Student: What is the target, and where does the binder sit?

Tutor: It is a bacterial protein of the nuclear transport factor 2 family. A helical minibinder of 71 residues lies across its beta strands and an adjoining loop. Every structure and outcome here reflects a computed view of the interface rather than a laboratory measurement.

Student: The target sequence is MSQDNENIARRWIDAFNAHDLEKLLSLYDDNAVHFSPKLKLRHPETNGLISGKQSLRSWWQDAFDRLPTLQYNLTSLTSGPNSIFMEYTRVVSGEADMLVAEVLEIKDGLIVASRVYHG

The starting binder is DLDALLDALEGSDSPEIRVFVRFARFIRRYYPNYRRELYRFAKFLDPEDRRFVRRALRELFGDGEFVDDFD

Structure prediction before any mutation:
Amino acid sequence: MSQDNENIARRWIDAFNAHDLEKLLSLYDDNAVHFSPKLKLRHPETNGLISGKQSLRSWWQDAFDRLPTLQYNLTSLTSGPNSIFMEYTRVVSGEADMLVAEVLEIKDGLIVASRVYHG
Amino acid sequence: DLDALLDALEGSDSPEIRVFVRFARFIRRYYPNYRRELYRFAKFLDPEDRRFVRRALRELFGDGEFVDDFD
Repeated sequence: MSQDNENIARRWIDAFNAHDLEKLLSLYDDNAVHFSPKLKLRHPETNGLISGKQSLRSWWQDAFDRLPTLQYNLTSLTSGPNSIFMEYTRVVSGEADMLVAEVLEIKDGLIVASRVYHG
Repeated sequence: DLDALLDALEGSDSPEIRVFVRFARFIRRYYPNYRRELYRFAKFLDPEDRRFVRRALRELFGDGEFVDDFD
């Protein structure tokens, strides 16, 4: 169970770094919720929280389009049967590196919620 | 204090408690309002771990602030 969730996290990072939107979305439940401080800044009406694959698709498509060099370098991964805690460095050409952490809530092998934290 | 609680939990055989400890150390270091986030994380714990952690947090920080009003 937790080793299966560790694999989910590594697939998440691989899909994100490939900018493979559909592969990334395949890890999520159809009704998953996502919070991000960047989302809060860019779309304050959401208060940083969106739900559903259509909203997630739009959010990450915009990010990949704007930031073609965006990469997450995983630095720590801790997983359990219900949750994953990832720590990674956000790297974008021309921007300072940013320390980021993300909690993924897992149910039935899918991400049902995710929340991003900046370091 | 919270650091003492986290030190005590660091060797736990429970994988979810280990996740909580890593989360808590990060949030403690970088977020002034970390108390809410600790309670938010507790929802990922199985019922016995959740009761234990919530009880410990309440003893550290007091009641009221940590009611189930977080997503």

Each design is compared with the best so far, the template. What is your verdict on Y30P with F44H?

Tutor: Unfavourable; predicted binding falls sharply. In the template, binder Y30 on helix 2 rests against target L99 and G119, while binder F44 on helix 3 covers target V103 and E105. The variant has no reliable placement. Proline may disrupt the helix, but its effect cannot be separated from the histidine's.

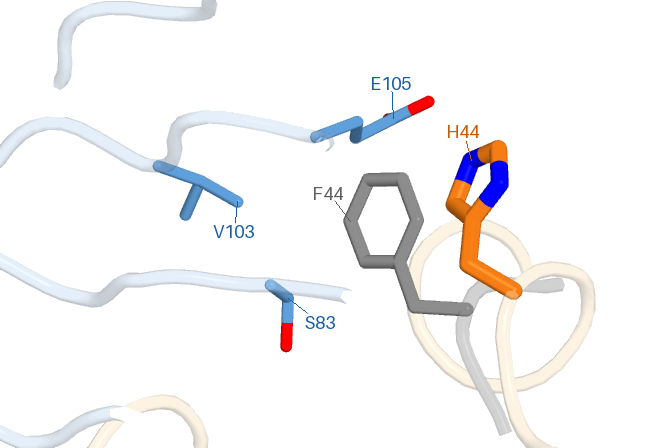
Binder F44H beside target S83, V103 and E105, with the old side chain gray, the new one orange and target residues blue. Throughout, dashed lines are the polar contacts of just the one model drawn; the text goes by what most predictions agree on, which may be fewer bonds.

Student: Is the R18Q, F26W variant predicted to be the better binder?

Tutor: Yes, predicted better, and it becomes the template. Binder position 18 only grazes target T78 either way. Binder W26 keeps the phenylalanine's contacts with target F85, A101, Y117 and G119, exchanging L99 and H118 for E87 and V100. Binder K43 also gains a salt bridge to target E105. The larger ring plausibly covers the sheet better, though neither substitution is tested alone.

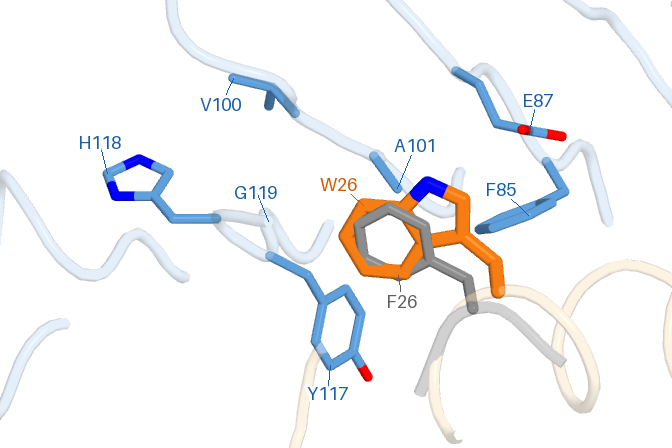
Binder F26W among target F85, E87, V100, A101 and Y117.

Student: Would F23M with W26T hurt how this binder sticks?

Tutor: Yes, it is predicted to hurt badly. Binder F23 lies on target F85, V103 and Y117, sharing both aromatic partners with binder W26. With flexible methionine and small threonine, no dependable binding arrangement emerges, probably because the broad hydrophobic surface of those rings is gone.

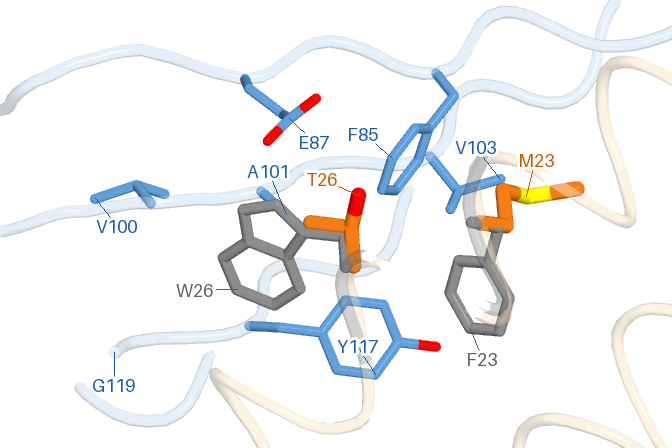
Binder W26T and F23M near target F85, A101, V103 and Y117.

Student: Any binding penalty from E16D with Y31Q?

Tutor: None predicted, and no bonus either, so the template stays. Binder E16 hydrogen-bonds to target N82 and S83, whereas the shorter aspartate just touches target P81. Binder Q31 preserves the tyrosine's contact with target Y117 and its hydrogen bond to the target H118 backbone, which may explain why that ring is dispensable here.

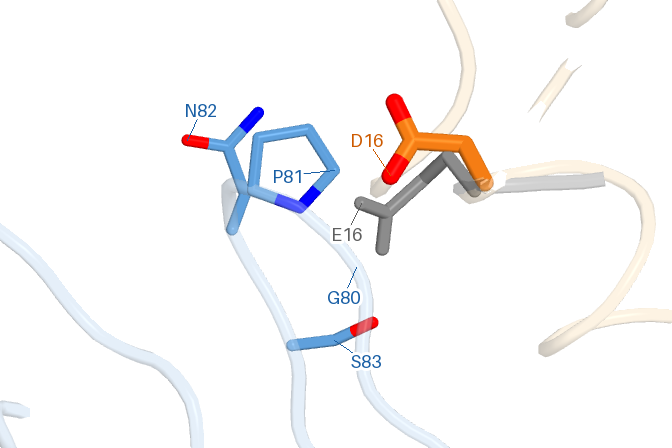
Binder E16D beside target G80, P81, N82 and S83.

Student: Is E16D with V19A expected to keep, gain or lose binding?

Tutor: Likely to lose a great deal. Binder D16 again gives up the hydrogen bonds. Binder V19 sits against target T78 and S79, but alanine scarcely reaches T78. Since E16D is tolerated in the previous design, the alanine or the combination may be responsible, perhaps by loosening neighbouring turns of helix 2.

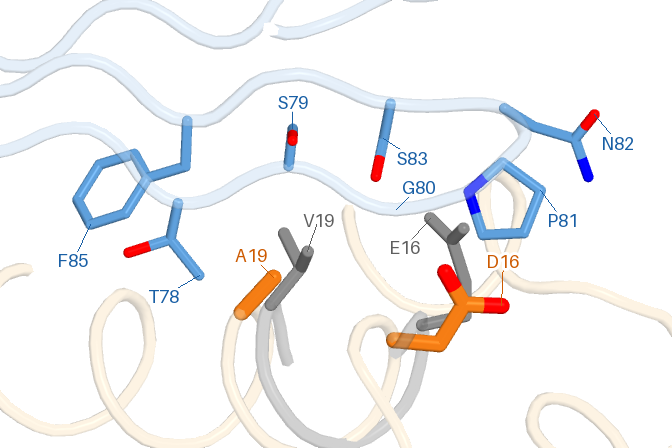
Binder E16D and V19A near target T78, S79, P81 and N82.

Student: What verdict would you give P15T with E16N?

Tutor: Unfavourable; predicted binding goes down. Binder position 15 skims target S79, G80 and P81 with either residue. Binder N16 touches target P81 but loses glutamate's hydrogen bonds. Aspartate can lose those without penalty, so the contacts do not fully explain this.

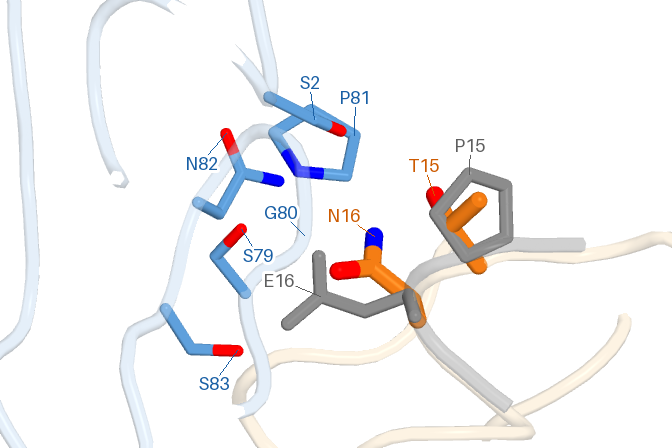
Binder E16N and P15T beside target S79, G80, P81, N82 and S83.

Student: Is the V19T, F41S variant predicted to bind better?

Tutor: No, predicted far worse. Binder T19 only brushes the area around target T78 and S79, where valine packs. Binder S41 trades phenylalanine's contact with target V103 for a hydrogen bond to target R115, and binder Y31 loses its hold on target H118. The small polar side chains seem poor replacements for hydrophobic packing.

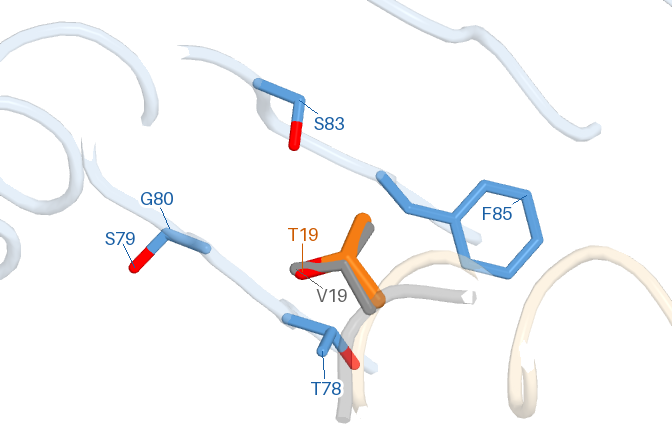
Binder V19T near target T78, S79, G80, S83 and F85.

Student: Would I27K with Y30V hurt binding?

Tutor: Yes, it is predicted to hurt severely. Binder I27 leans on target Y117, and binder Y30 on target L99 and G119; the variant cannot be placed with confidence. Lysine brings charge to a hydrophobic contact, while valine has less reach than tyrosine and suits helices poorly. Either could be responsible.

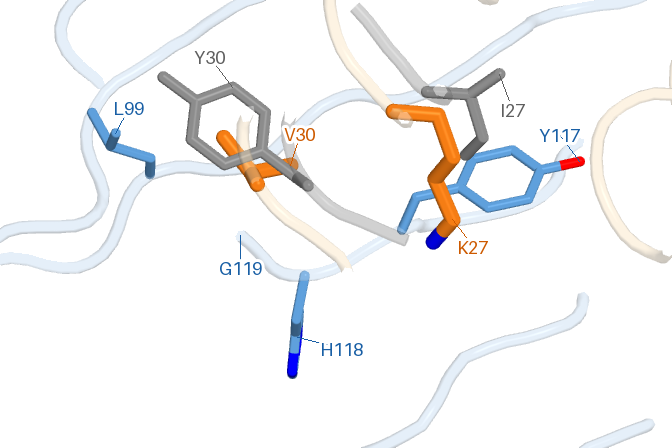
Binder Y30V and I27K near target L99, Y117, H118 and G119.

Student: Any penalty from V19Y with F44K?

Tutor: Yes, a large predicted penalty, and the binder's position becomes uncertain. Tyrosine may be too bulky where binder V19 meets target T78 and S79. Lysine might in principle pair with target E105, but it replaces a ring lying against target N82, S83, V103 and E105.

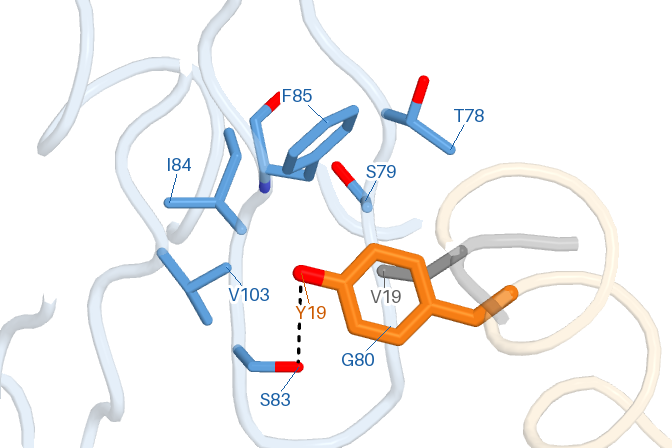
Binder V19Y among target T78, S79, S83 and F85.

Student: Should P15G with R22A keep, gain or lose binding?

Tutor: Likely to keep it, leaving the template unchanged. Binder position 15 remains marginal. Binder A22 loses arginine's salt bridge to target E87 but still contacts target T78 and F85. That charge pair seems to add little, as is common when water competes for both partners.

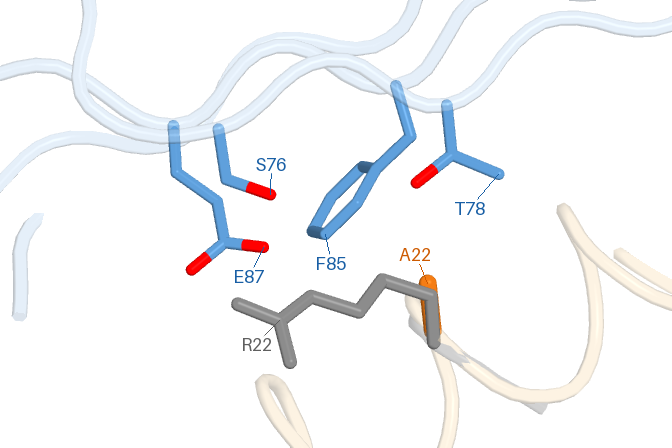
Binder R22A beside target S76, T78, F85 and E87.

Student: What is the verdict on R22Y with F23M?

Tutor: Unfavourable; computed binding drops steeply, with no trustworthy pose. Binder R22 and F23 both lie against target F85 in the template. Alanine is tolerated at 22, so losing arginine is an unlikely cause. Crowding by tyrosine, loss of the F23 ring, or both are more plausible.

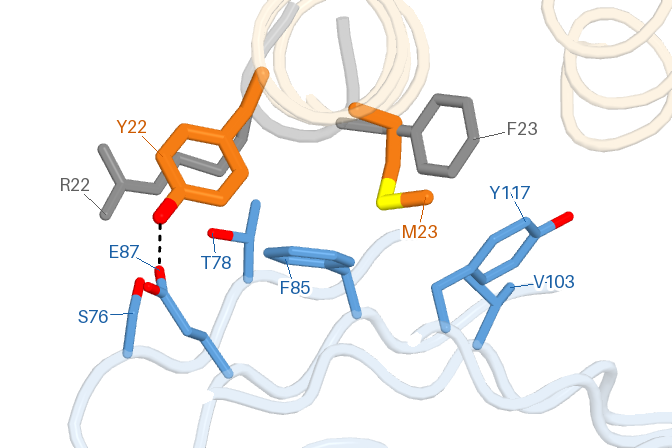
Binder R22Y and F23M near target T78, F85, E87, V103 and Y117.

Student: Is the G11R, F44I variant predicted to be the better binder?

Tutor: Yes, predicted better, and both substitutions join the template. Binder position 11, on helix 1, has no lasting target contact before or after. Binder I44 keeps target N82 and E105 but gives up S83, V103 and a backbone hydrogen bond to N82. Binder D46 now hydrogen-bonds to target N82, while binder K43 loses its salt bridge. Isoleucine may let this region settle differently, and arginine may steady its helix better than glycine; the contacts alone leave the gain unexplained.

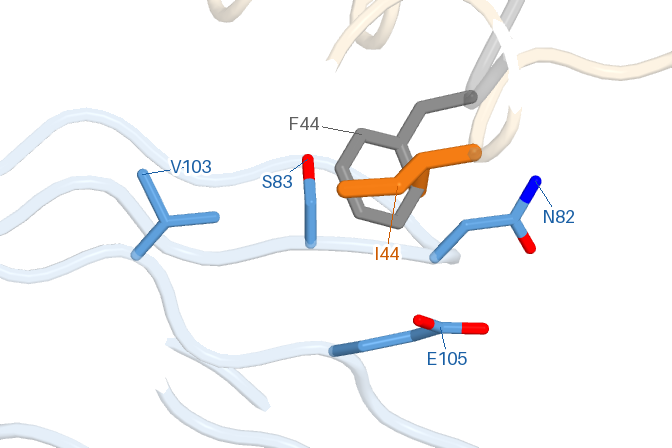
Binder F44I beside target N82, S83, V103 and E105.

Student: Would W26L with Y30T hurt how it sticks?

Tutor: Yes, it is predicted to hurt greatly, and the binder shifts. Binder L26 retains target A101 and G119 but loses tryptophan's contacts with F85, E87 and Y117. Binder T30 hydrogen-bonds to the target H118 backbone instead of covering target L99 and G119. The smaller side chains apparently cannot span the same surface.

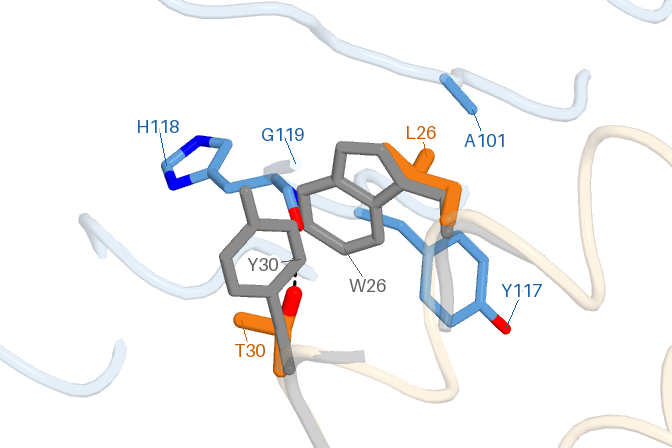
Binder W26L and Y30T near target A101, Y117, H118 and G119, with the old binder laid onto the new pose.

Student: Any binding penalty from F23N with F41L?

Tutor: Yes, a heavy one is predicted. Binder N23 keeps target F85 but loses V103 and Y117. Binder F41 also touches target V103, whereas leucine finds no consistent partner. Withdrawing both rings and adding a polar amide probably leaves this hydrophobic patch poorly covered.

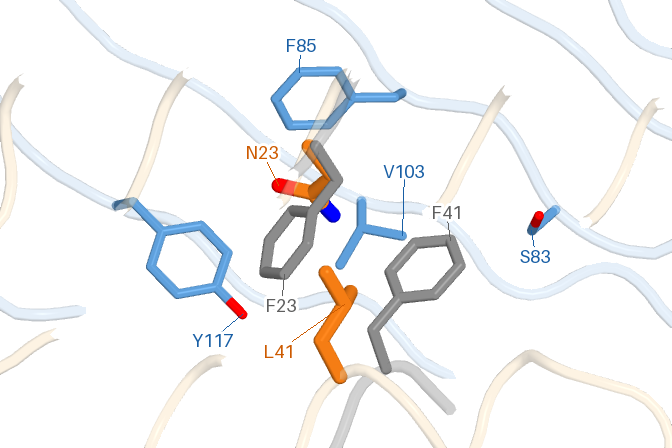
Binder F23N and F41L near target S83, F85, V103 and Y117.

Student: Is E16D with R28L expected to keep, gain or lose binding?

Tutor: Likely to keep it; the template stays. Binder D16 loses glutamate's hydrogen bonds to target S83, but here it still bonds to target N82. Binder position 28 makes no stable target contact as arginine or leucine, which may be why it tolerates the substitution.

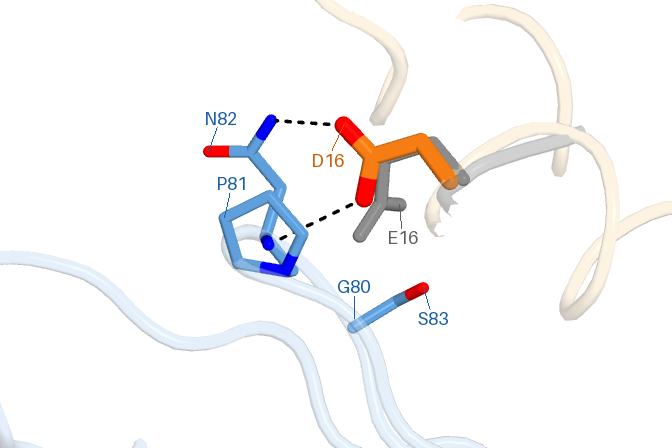
Binder E16D next to target G80, P81, N82 and S83.

Student: What verdict would you give P15G with V19A?

Tutor: Neutral; predicted binding is flat, and the template stands. Binder G15, like proline, only grazes the target. Binder A19 loses target S79 but stays against T78, while binder E16 loses some loop contacts. Alanine is therefore tolerated here, unlike alongside E16D, although both its partner substitution and the template differ.

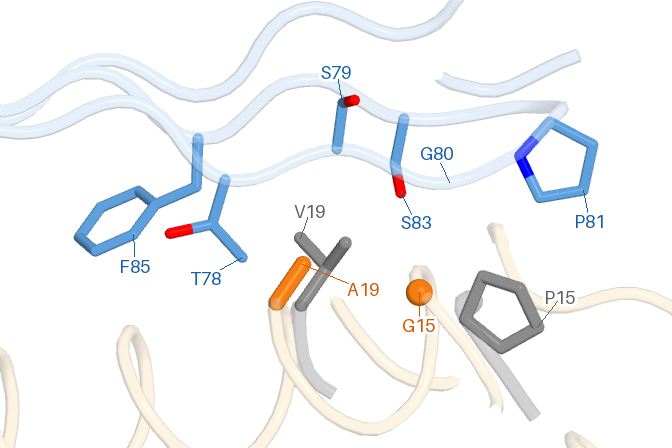
Binder V19A and P15G near target T78, S79, G80 and P81.

Student: Which design is best overall?

Tutor: The one carrying G11R, R18Q, F26W and F44I, with a confidently modelled interface and far better predicted binding than the start. Its sequence is DLDALLDALERSDSPEIQVFVRFARWIRRYYPNYRRELYRFAKILDPEDRRFVRRALRELFGDGEFVDDFD

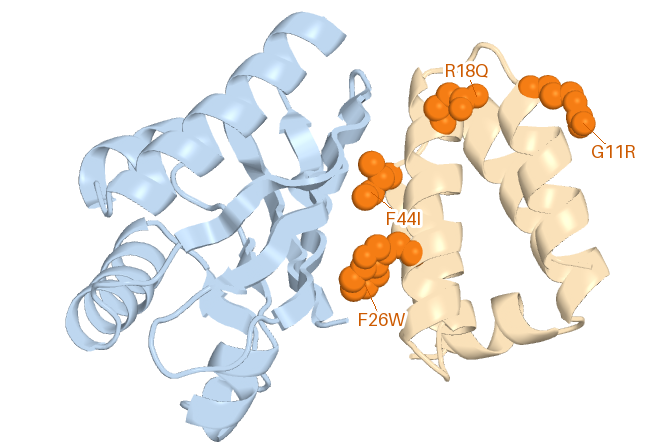
The whole final complex, with the target pale blue, the binder pale orange and side chains that differ from the start as orange spheres.

Student: What does this target want from a binder?

Tutor: The predictions favour broad hydrophobic coverage of target F85, A101, V103 and Y117 and their neighbours. On the binder, that means aromatic F23, W26, Y30 and F41, with nonpolar I27. Because substitutions come in pairs, each position's share is an inference.

At the edges, they favour a compact nonpolar residue at binder position 19, an acidic one at 16, and isoleucine at 44 together with arginine at 11. Binder position 22 accepts alanine, and 31 accepts glutamine. They disfavour shortening 16 and 19 together, placing bulky rings at 19 or 22, putting proline or lysine into the middle or far end of helix 2's contact face, and replacing the central aromatics with smaller or polar side chains, even when those offer a new hydrogen bond.